A protein surface that mixes exposed hydrophobic side chains with polar and charged groups poses a double problem: a binder must cover the former without stranding the latter away from water or a partner. The Coenzyme Q-binding protein COQ10 START domain-containing protein from Caldivirga presented such a site to a helical minibinder of 63 residues. Nothing here was measured; every structure and every effect on binding was predicted.

Target sequence: MIQFTVSKRTSIPKDTLWSLVSRVEDYPKYWHGHREVKVIGSSGGKLLVNIRFAFNGPLNHGTAYVELGNYTVTFNFLKGPFKGTHIIKVKDGELTSEWNIKLNPLLTPMSKWIINHFKQGSEHALERIIKDAELIMKTPSS

Starting binder: EESISDVIFDFLSKFLAAFEQGKISKEEYREIARRINAEEGNEEKGLVYLEEEYEKVKRRAKQ

This is the structural model for those sequences.
């Protein structure tokens, strides 16, 4: 069981952050462990996505349901290298990535390393989102 | 952009694939995974270890 939270403080308004965080198919731009996220359908107010992970071999694909809520995106991973949730929360002054997942049994022998890798990946992803949001605020809108 | 951690993860997935293809045993895969897990926090040492181990796998495949 892997459970952790990564947060970044920021002066970026929540609506600007949300304009990026809500773009589910753009997540590979931020979480490089996701090589592709493709919406393939919807059911019951949730998006069904296929995910190609940065991974070789039989665990390189998965599926998830994604819910978009009040400044919150919830991935519920159903198949793949792990199962469970990743929740991205947007608030004024704060951007948060929360993970609660179980690894596929083939990956458990390296669980300490994977925990650290996912923490680093989330840290970098939040930094990338904030950087892009800063660029949006500096770019004149039409 | 790409970190040492990303390169290490790529190597680990190559070993998993080698195990699934029968090129290394389950015991060999688990030992490699255990060893890299023990090097958590020392990415440079972990990468050197994985590079050396992957060369051994490649040499065995060429016999």
């Amino acid at each position: 069981m892997i459970q952790f939270t990564v947060s970044k403080r920021t002066s970026i308004p929540k609506d600007t952050l949300w304009s990026l965080v809500s773009r589910v198919e753009d997540y590979p731009k931020y979480w490089h462990g996701h090589r592709e996220v493709k919406v393939i359908g919807s059911s019951g107010g949730k998006l069904l996505v296929n995910i190609r992970f940065a991974f070789n071999g039989p665990l390189n694909h998965g599926t998830a349901y994604v819910e978009l809520g009040n400044y919150t995106v919830t991935f519920n991973f159903l198949k793949g290298p792990f199962k469970g949730t990743h929740i991205i929360k947007v608030k004024d002054g704060e951007l948060t990535s929360e993970w609660n997942i179980k690894l596929n049994p083939l990956l458990t022998p390296m669980s300490k390393w994977i925990i650290n890798h996912f923490k680093q990946g989330s840290e970098h992803a939040l930094e990338r989102i904030i950087k892009d949001a800063e660029l949006i605020m500096k770019t004149p809108s039409s | 952009e790409e970190s040492i951690s990303d390169v290490i993860f790529d190597f680990l997935s190559k070993f998993l694939a080698a195990f699934e293809q029968g090129k290394i045993s389950k015991e060999e895969y688990r030992e490699i995974a255990r060893r890299i897990n023990a090097e958590e926090g020392n990415e440079e040492k972990g990468l050197v270890y994985l590079e050396e181990e992957y060369e051994k796998v490649k040499r065995r495949a060429k016999q």

Each variant was built on and compared with the reference, the best design up to that point.

The mutation p.Glu40Gln was predicted to be neutral for binding. The binder's loop glutamate had rested against target Lys112 and Asn116, whereas glutamine lay against target Trp113, and binder Glu43 lost its hydrogen bond to target Gln120. The starting design remained the reference.

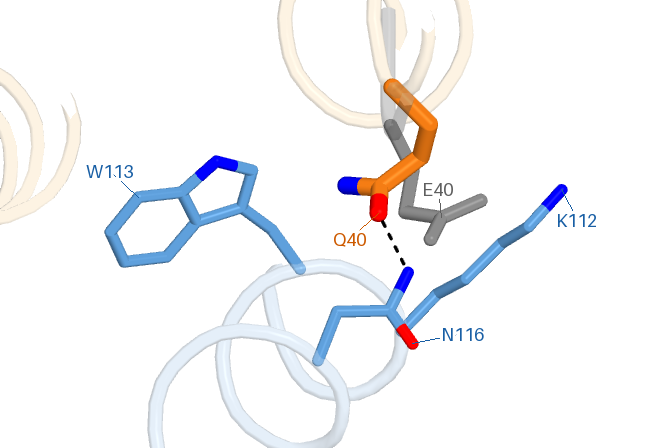
The p.Glu40Gln site, with the old side chain in gray, the new one in orange, and target Lys112, Trp113 and Asn116 in blue. The close-ups each come from a single predicted structure, whose polar contacts are dashed; a bond that most other predictions lack is treated as absent in the text.

With p.Asn37Tyr, predicted binding went down. The asparagine, in the binder's second helix, had touched target Lys112 and hydrogen-bonded to the backbone of target Trp113. The variant could not be placed reliably; a bulky ring probably could not replace a small amide so close to the target's main chain.

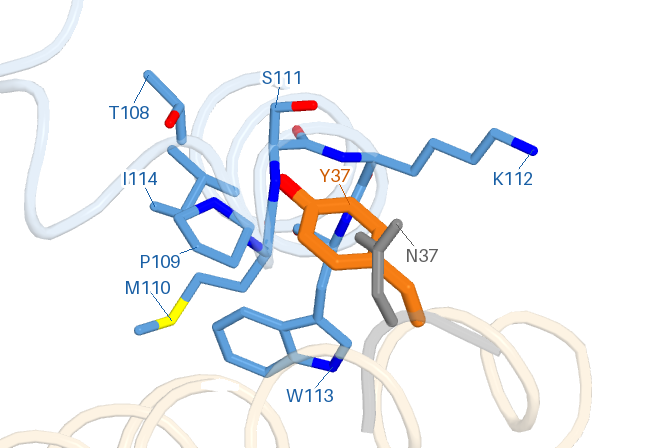
The p.Asn37Tyr variant laid onto the reference pose, beside target residues Thr108 to Ile114.

All told, the p.Ser13Trp/p.Ala17Thr variant was modelled to bind no differently. In the first helix, tryptophan gave up serine's hydrogen bonds to target Asn56, stayed against target Phe55 and reached target Leu107. Threonine grazed the target's Asn56 to Pro58 loop, where alanine had made no lasting contact. New packing may have offset the lost bonds, but neither mutation was kept.

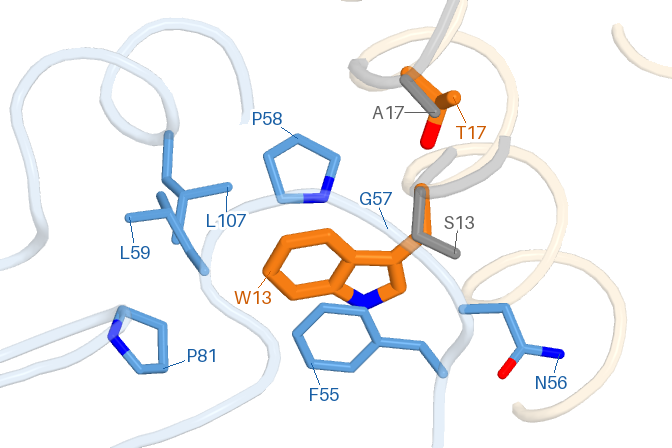
The p.Ser13Trp/p.Ala17Thr sites, with target Phe55 to Leu59, Pro81 and Leu107.

The p.Asp10Gly mutation was computed to be neutral and was set aside. Binder Asp10 and Ser13, both in the first helix, each lost a hydrogen bond to target Asn56. These bonds apparently contributed little, as is common where water can take their place.

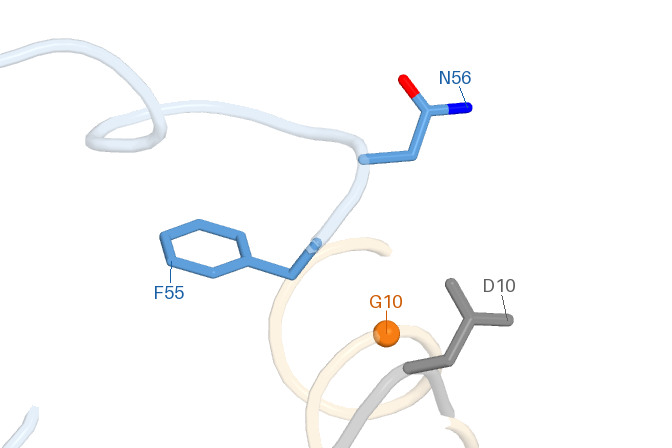
The p.Asp10Gly site, with target Phe55 and Asn56.

With p.Glu40Ala/p.Gly41Asp, predicted binding rose sharply. In this binder loop, alanine lay against target Lys112 and Trp113, while aspartate, replacing a glycine with no stable contact, formed a salt bridge to target Lys112 and a hydrogen bond to target Asn116. Moving the carboxylate one position along plausibly suited the lysine better, although neither mutation was tested alone. The pair entered the reference.

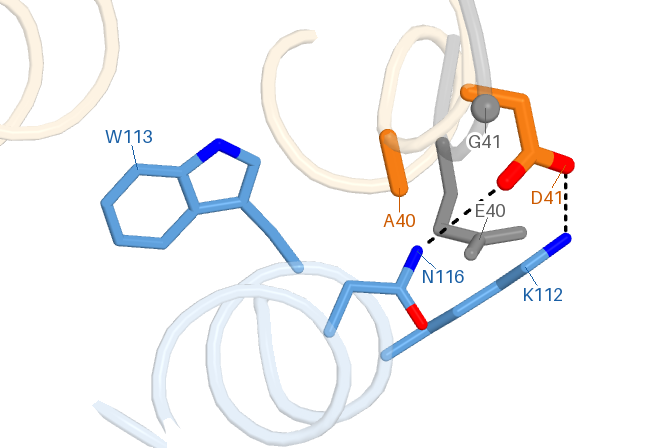
The p.Glu40Ala/p.Gly41Asp sites, with target Lys112, Trp113 and Asn116.

The p.Asn37Leu variant was expected to bind far more weakly. In the reference, binder Asn37 hydrogen-bonded to the backbone of target Ser111, Lys112 and Trp113. Leucine, similar in size but unable to form those bonds, gave no dependable pose. Together with the tyrosine result, this suggested that the position needed its polar amide.

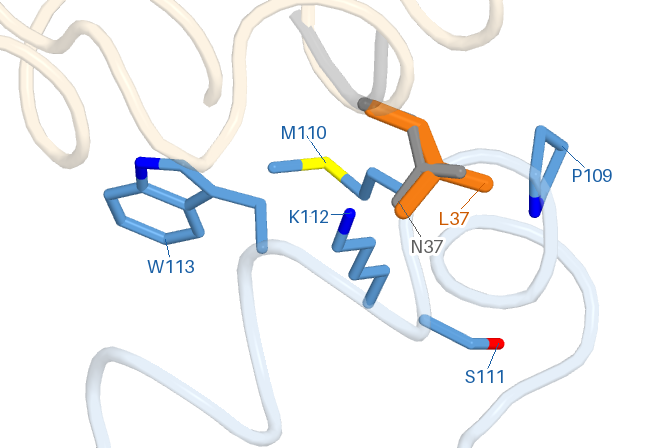
The p.Asn37Leu variant laid onto the reference pose, beside target Pro109 to Trp113.

The p.Asp6Arg mutation was predicted to be unfavorable. Aspartate in the first helix had only brushed target His117. Arginine brought a positive charge close to target Arg35, and binder Ser5 lost its hydrogen bond to target His117. A negative charge probably suited this neighborhood better.

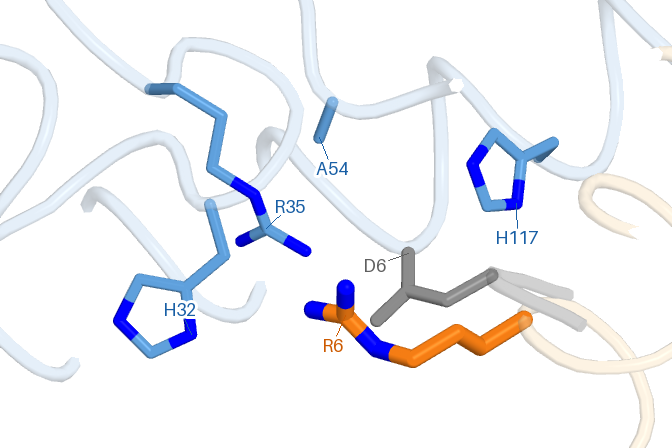
The p.Asp6Arg site, with target His32, Arg35, Ala54 and His117.

With p.Phe19Val, modelled binding fell. The phenylalanine, in the first helix, had just reached target Leu106. The shorter valine made no steady contact, and binder Leu16 came away from target Pro58. The ring may have supported the surrounding hydrophobic packing more than its light contact implied.

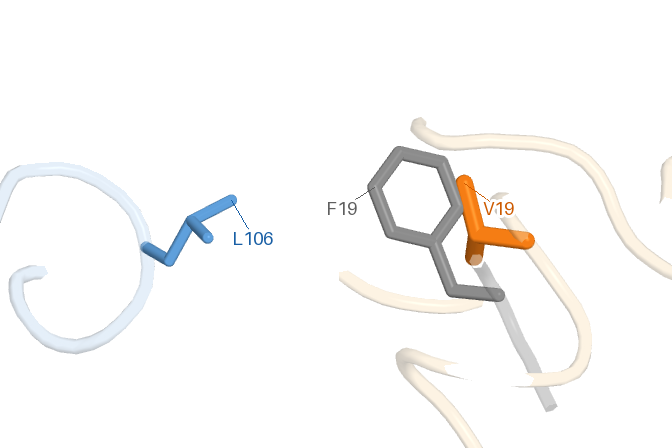
The p.Phe19Val site, with target Leu106.

Overall, the p.Ile8Arg variant was predicted to bind much more weakly. Both side chains lay against target Trp113 from the first helix, but with arginine, binder Glu43 lost its hydrogen bond to that tryptophan. A flexible, charged residue was presumably a poor substitute for a compact hydrocarbon beside the indole ring.

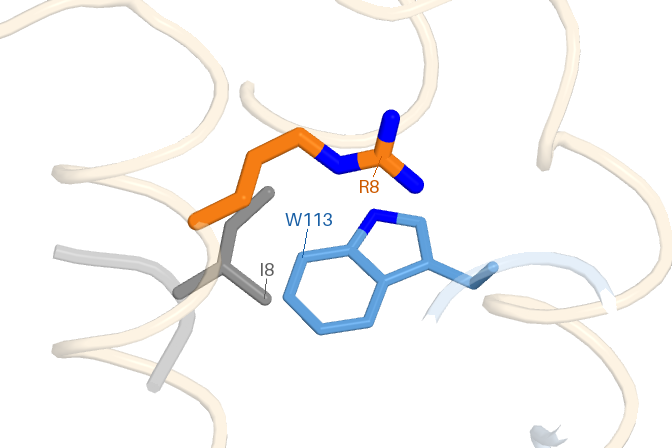
The p.Ile8Arg site, with target Trp113.

The combination p.Ser5Ile/p.Ile8Met was computed to be strongly unfavorable. In the first helix, serine had hydrogen-bonded to target His117 and isoleucine had covered target Trp113; the variant yielded no trustworthy arrangement. The missing hydroxyl, the altered hydrophobic shape or both could have been responsible.

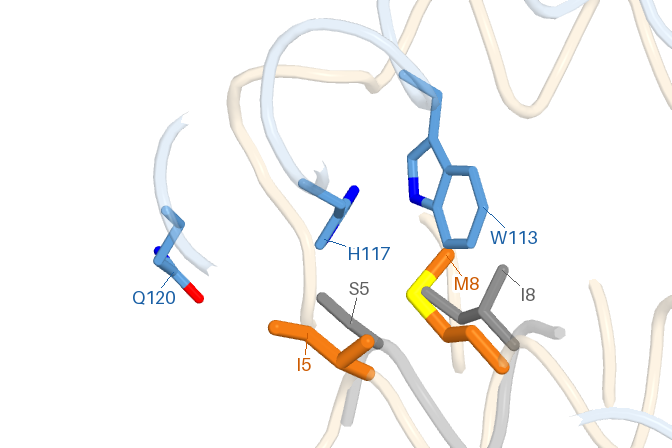
The p.Ser5Ile/p.Ile8Met variant laid onto the reference pose, with target Trp113, His117 and Gln120.

With p.Ser3Thr, predicted binding went up. Serine in the binder's N-terminal loop had no persistent partner, whereas threonine hydrogen-bonded to target Gln120, although the bond from binder Asp41 to target Asn116 was lost. Threonine's branched side chain may have held its hydroxyl in a more useful orientation. This variant became the reference.

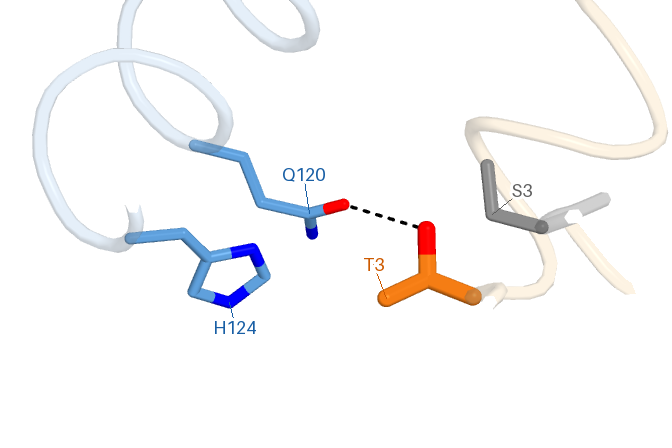
The p.Ser3Thr site, with target Gln120 and His124.

All told, the p.Glu43Asn variant was expected to bind about as well, and it was not retained. Asparagine preserved the hydrogen bond from the binder's third helix to target Trp113, suggesting that this contact needed a polar partner but not necessarily a charge.

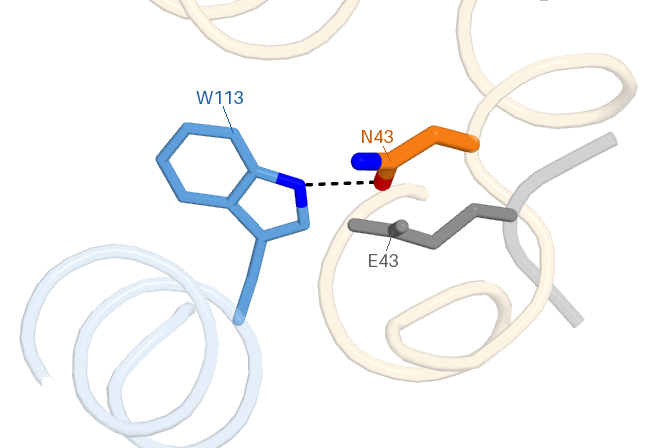
The p.Glu43Asn site, with target Trp113.

The p.Asp6Gln mutation was predicted to be highly unfavorable. Aspartate's glancing contact with target His117 gave way to equally faint ones with target Arg35 and Ala54, which hardly explained so large a change. Since both glutamine and arginine removed the carboxylate, a lost longer-range attraction to target Arg35 was one plausible cause.

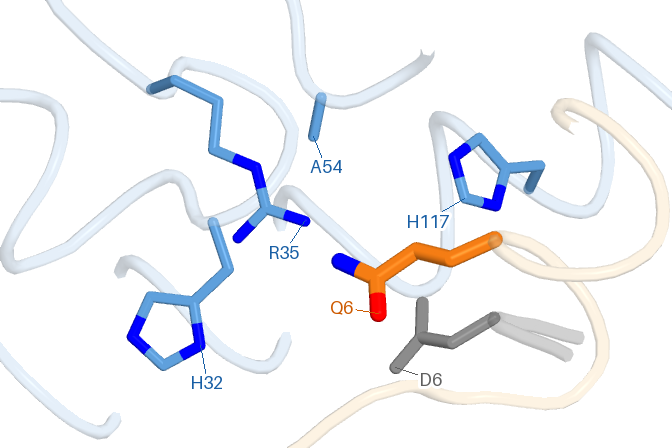
The p.Asp6Gln site, with target His32, Arg35, Ala54 and His117.

With p.Phe9Ala, computed binding increased. The phenylalanine in the first helix had contacted target Ala54, Phe55, Trp113 and His117, of which alanine kept only Trp113; meanwhile, binder Ala33 gained contact with target Pro109. The contacts alone did not explain the gain, though removing the ring may have let the helices settle more comfortably. The mutation joined the reference.

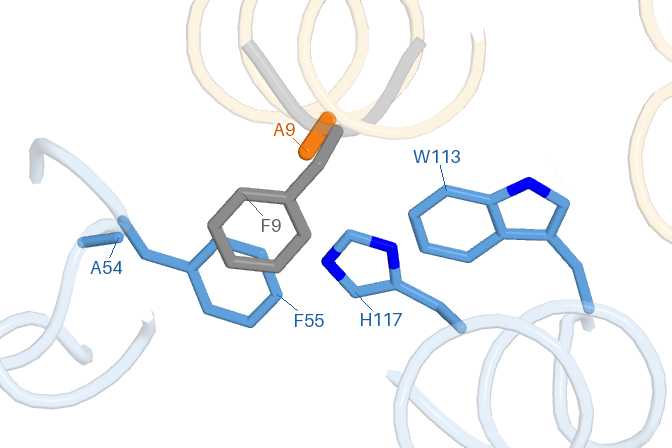
The p.Phe9Ala site, with target Ala54, Phe55, Trp113 and His117.

The p.Asp6Gln/p.Ala33Val variant was modelled to bind far more weakly. Binder Asp6 had skimmed target His117, and Ala33 in the binder's second helix had nestled against target Pro109 and Met110; no convincing pose emerged with both replaced. Valine may have crowded that spot, but the glutamine had already been very damaging alone and might have sufficed.

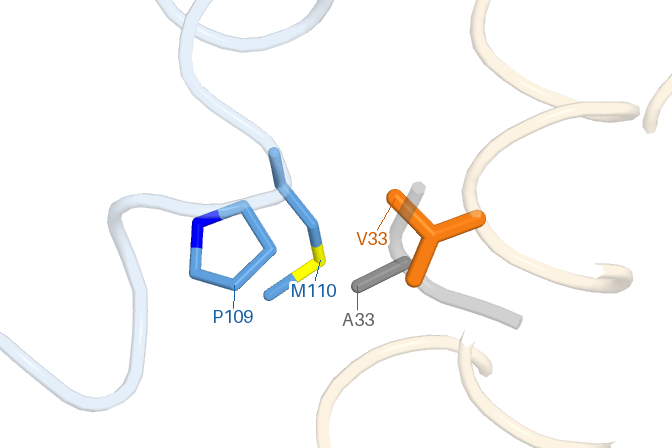
The p.Ala33Val site, with target Pro109 and Met110.

The p.Leu12Met mutation was predicted to be neutral and was not adopted. Leucine in the first helix had touched target Met110 and Trp113, while methionine kept only the former contact. Either hydrophobic side chain seemed adequate here.

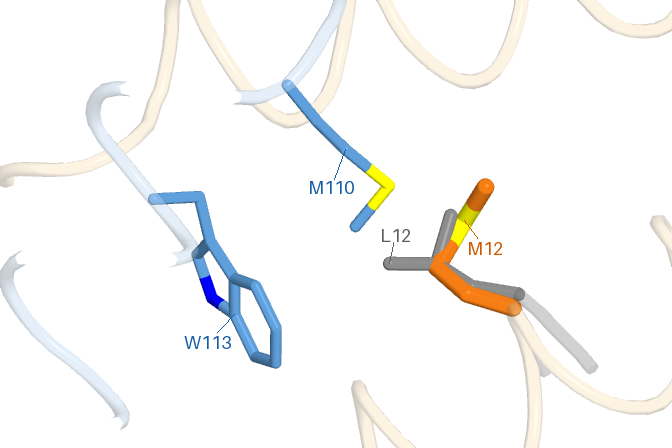
The p.Leu12Met site, with target Met110 and Trp113.

The best design overall thus carried p.Ser3Thr/p.Phe9Ala/p.Glu40Ala/p.Gly41Asp. Its interface was modelled with confidence, and it was predicted to bind far better than the starting design.

Final binder: EETISDVIADFLSKFLAAFEQGKISKEEYREIARRINAEADNEEKGLVYLEEEYEKVKRRAKQ

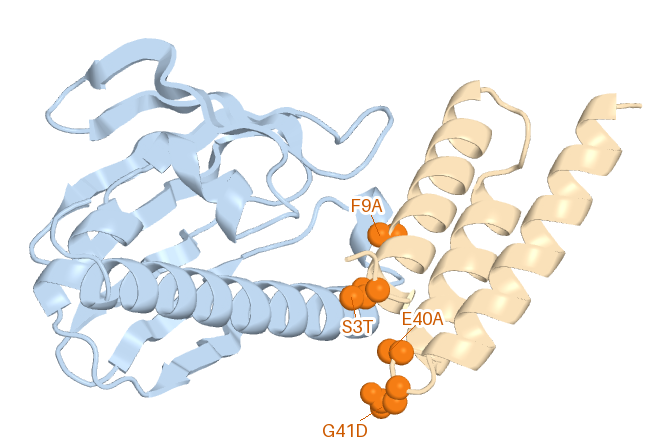
The final complex, with the target in pale blue, the binder in pale orange and the mutated side chains as orange spheres.

The predictions favored a binder that covered target Met110 and Trp113 with nonpolar side chains, supplied by Ile8, Ala9, Leu12, Ala33, Ile36 and Ala40. Binder Leu16 and Phe19 extended this surface to target Leu106. The preferred size depended on the position: alanine outperformed phenylalanine at 9, whereas phenylalanine outperformed valine at 19.

Among the binder's polar residues, they favored the Asn37 amide against the target backbone, Thr3 beside target Gln120, aspartate at position 6, and Asp41, introduced together with Ala40, facing target Lys112. Binder Ser5 and Tyr29 also supplied hydrogen bonds, though neither was tested alone, and positions 10, 12, 13, 17 and 43 tolerated the replacements tried. The changes to avoid, by these predictions, were a hydrophobic or aromatic residue at 37, arginine at 8, loss of the acid at 6, valine at 19, and isoleucine at 5 combined with methionine at 8.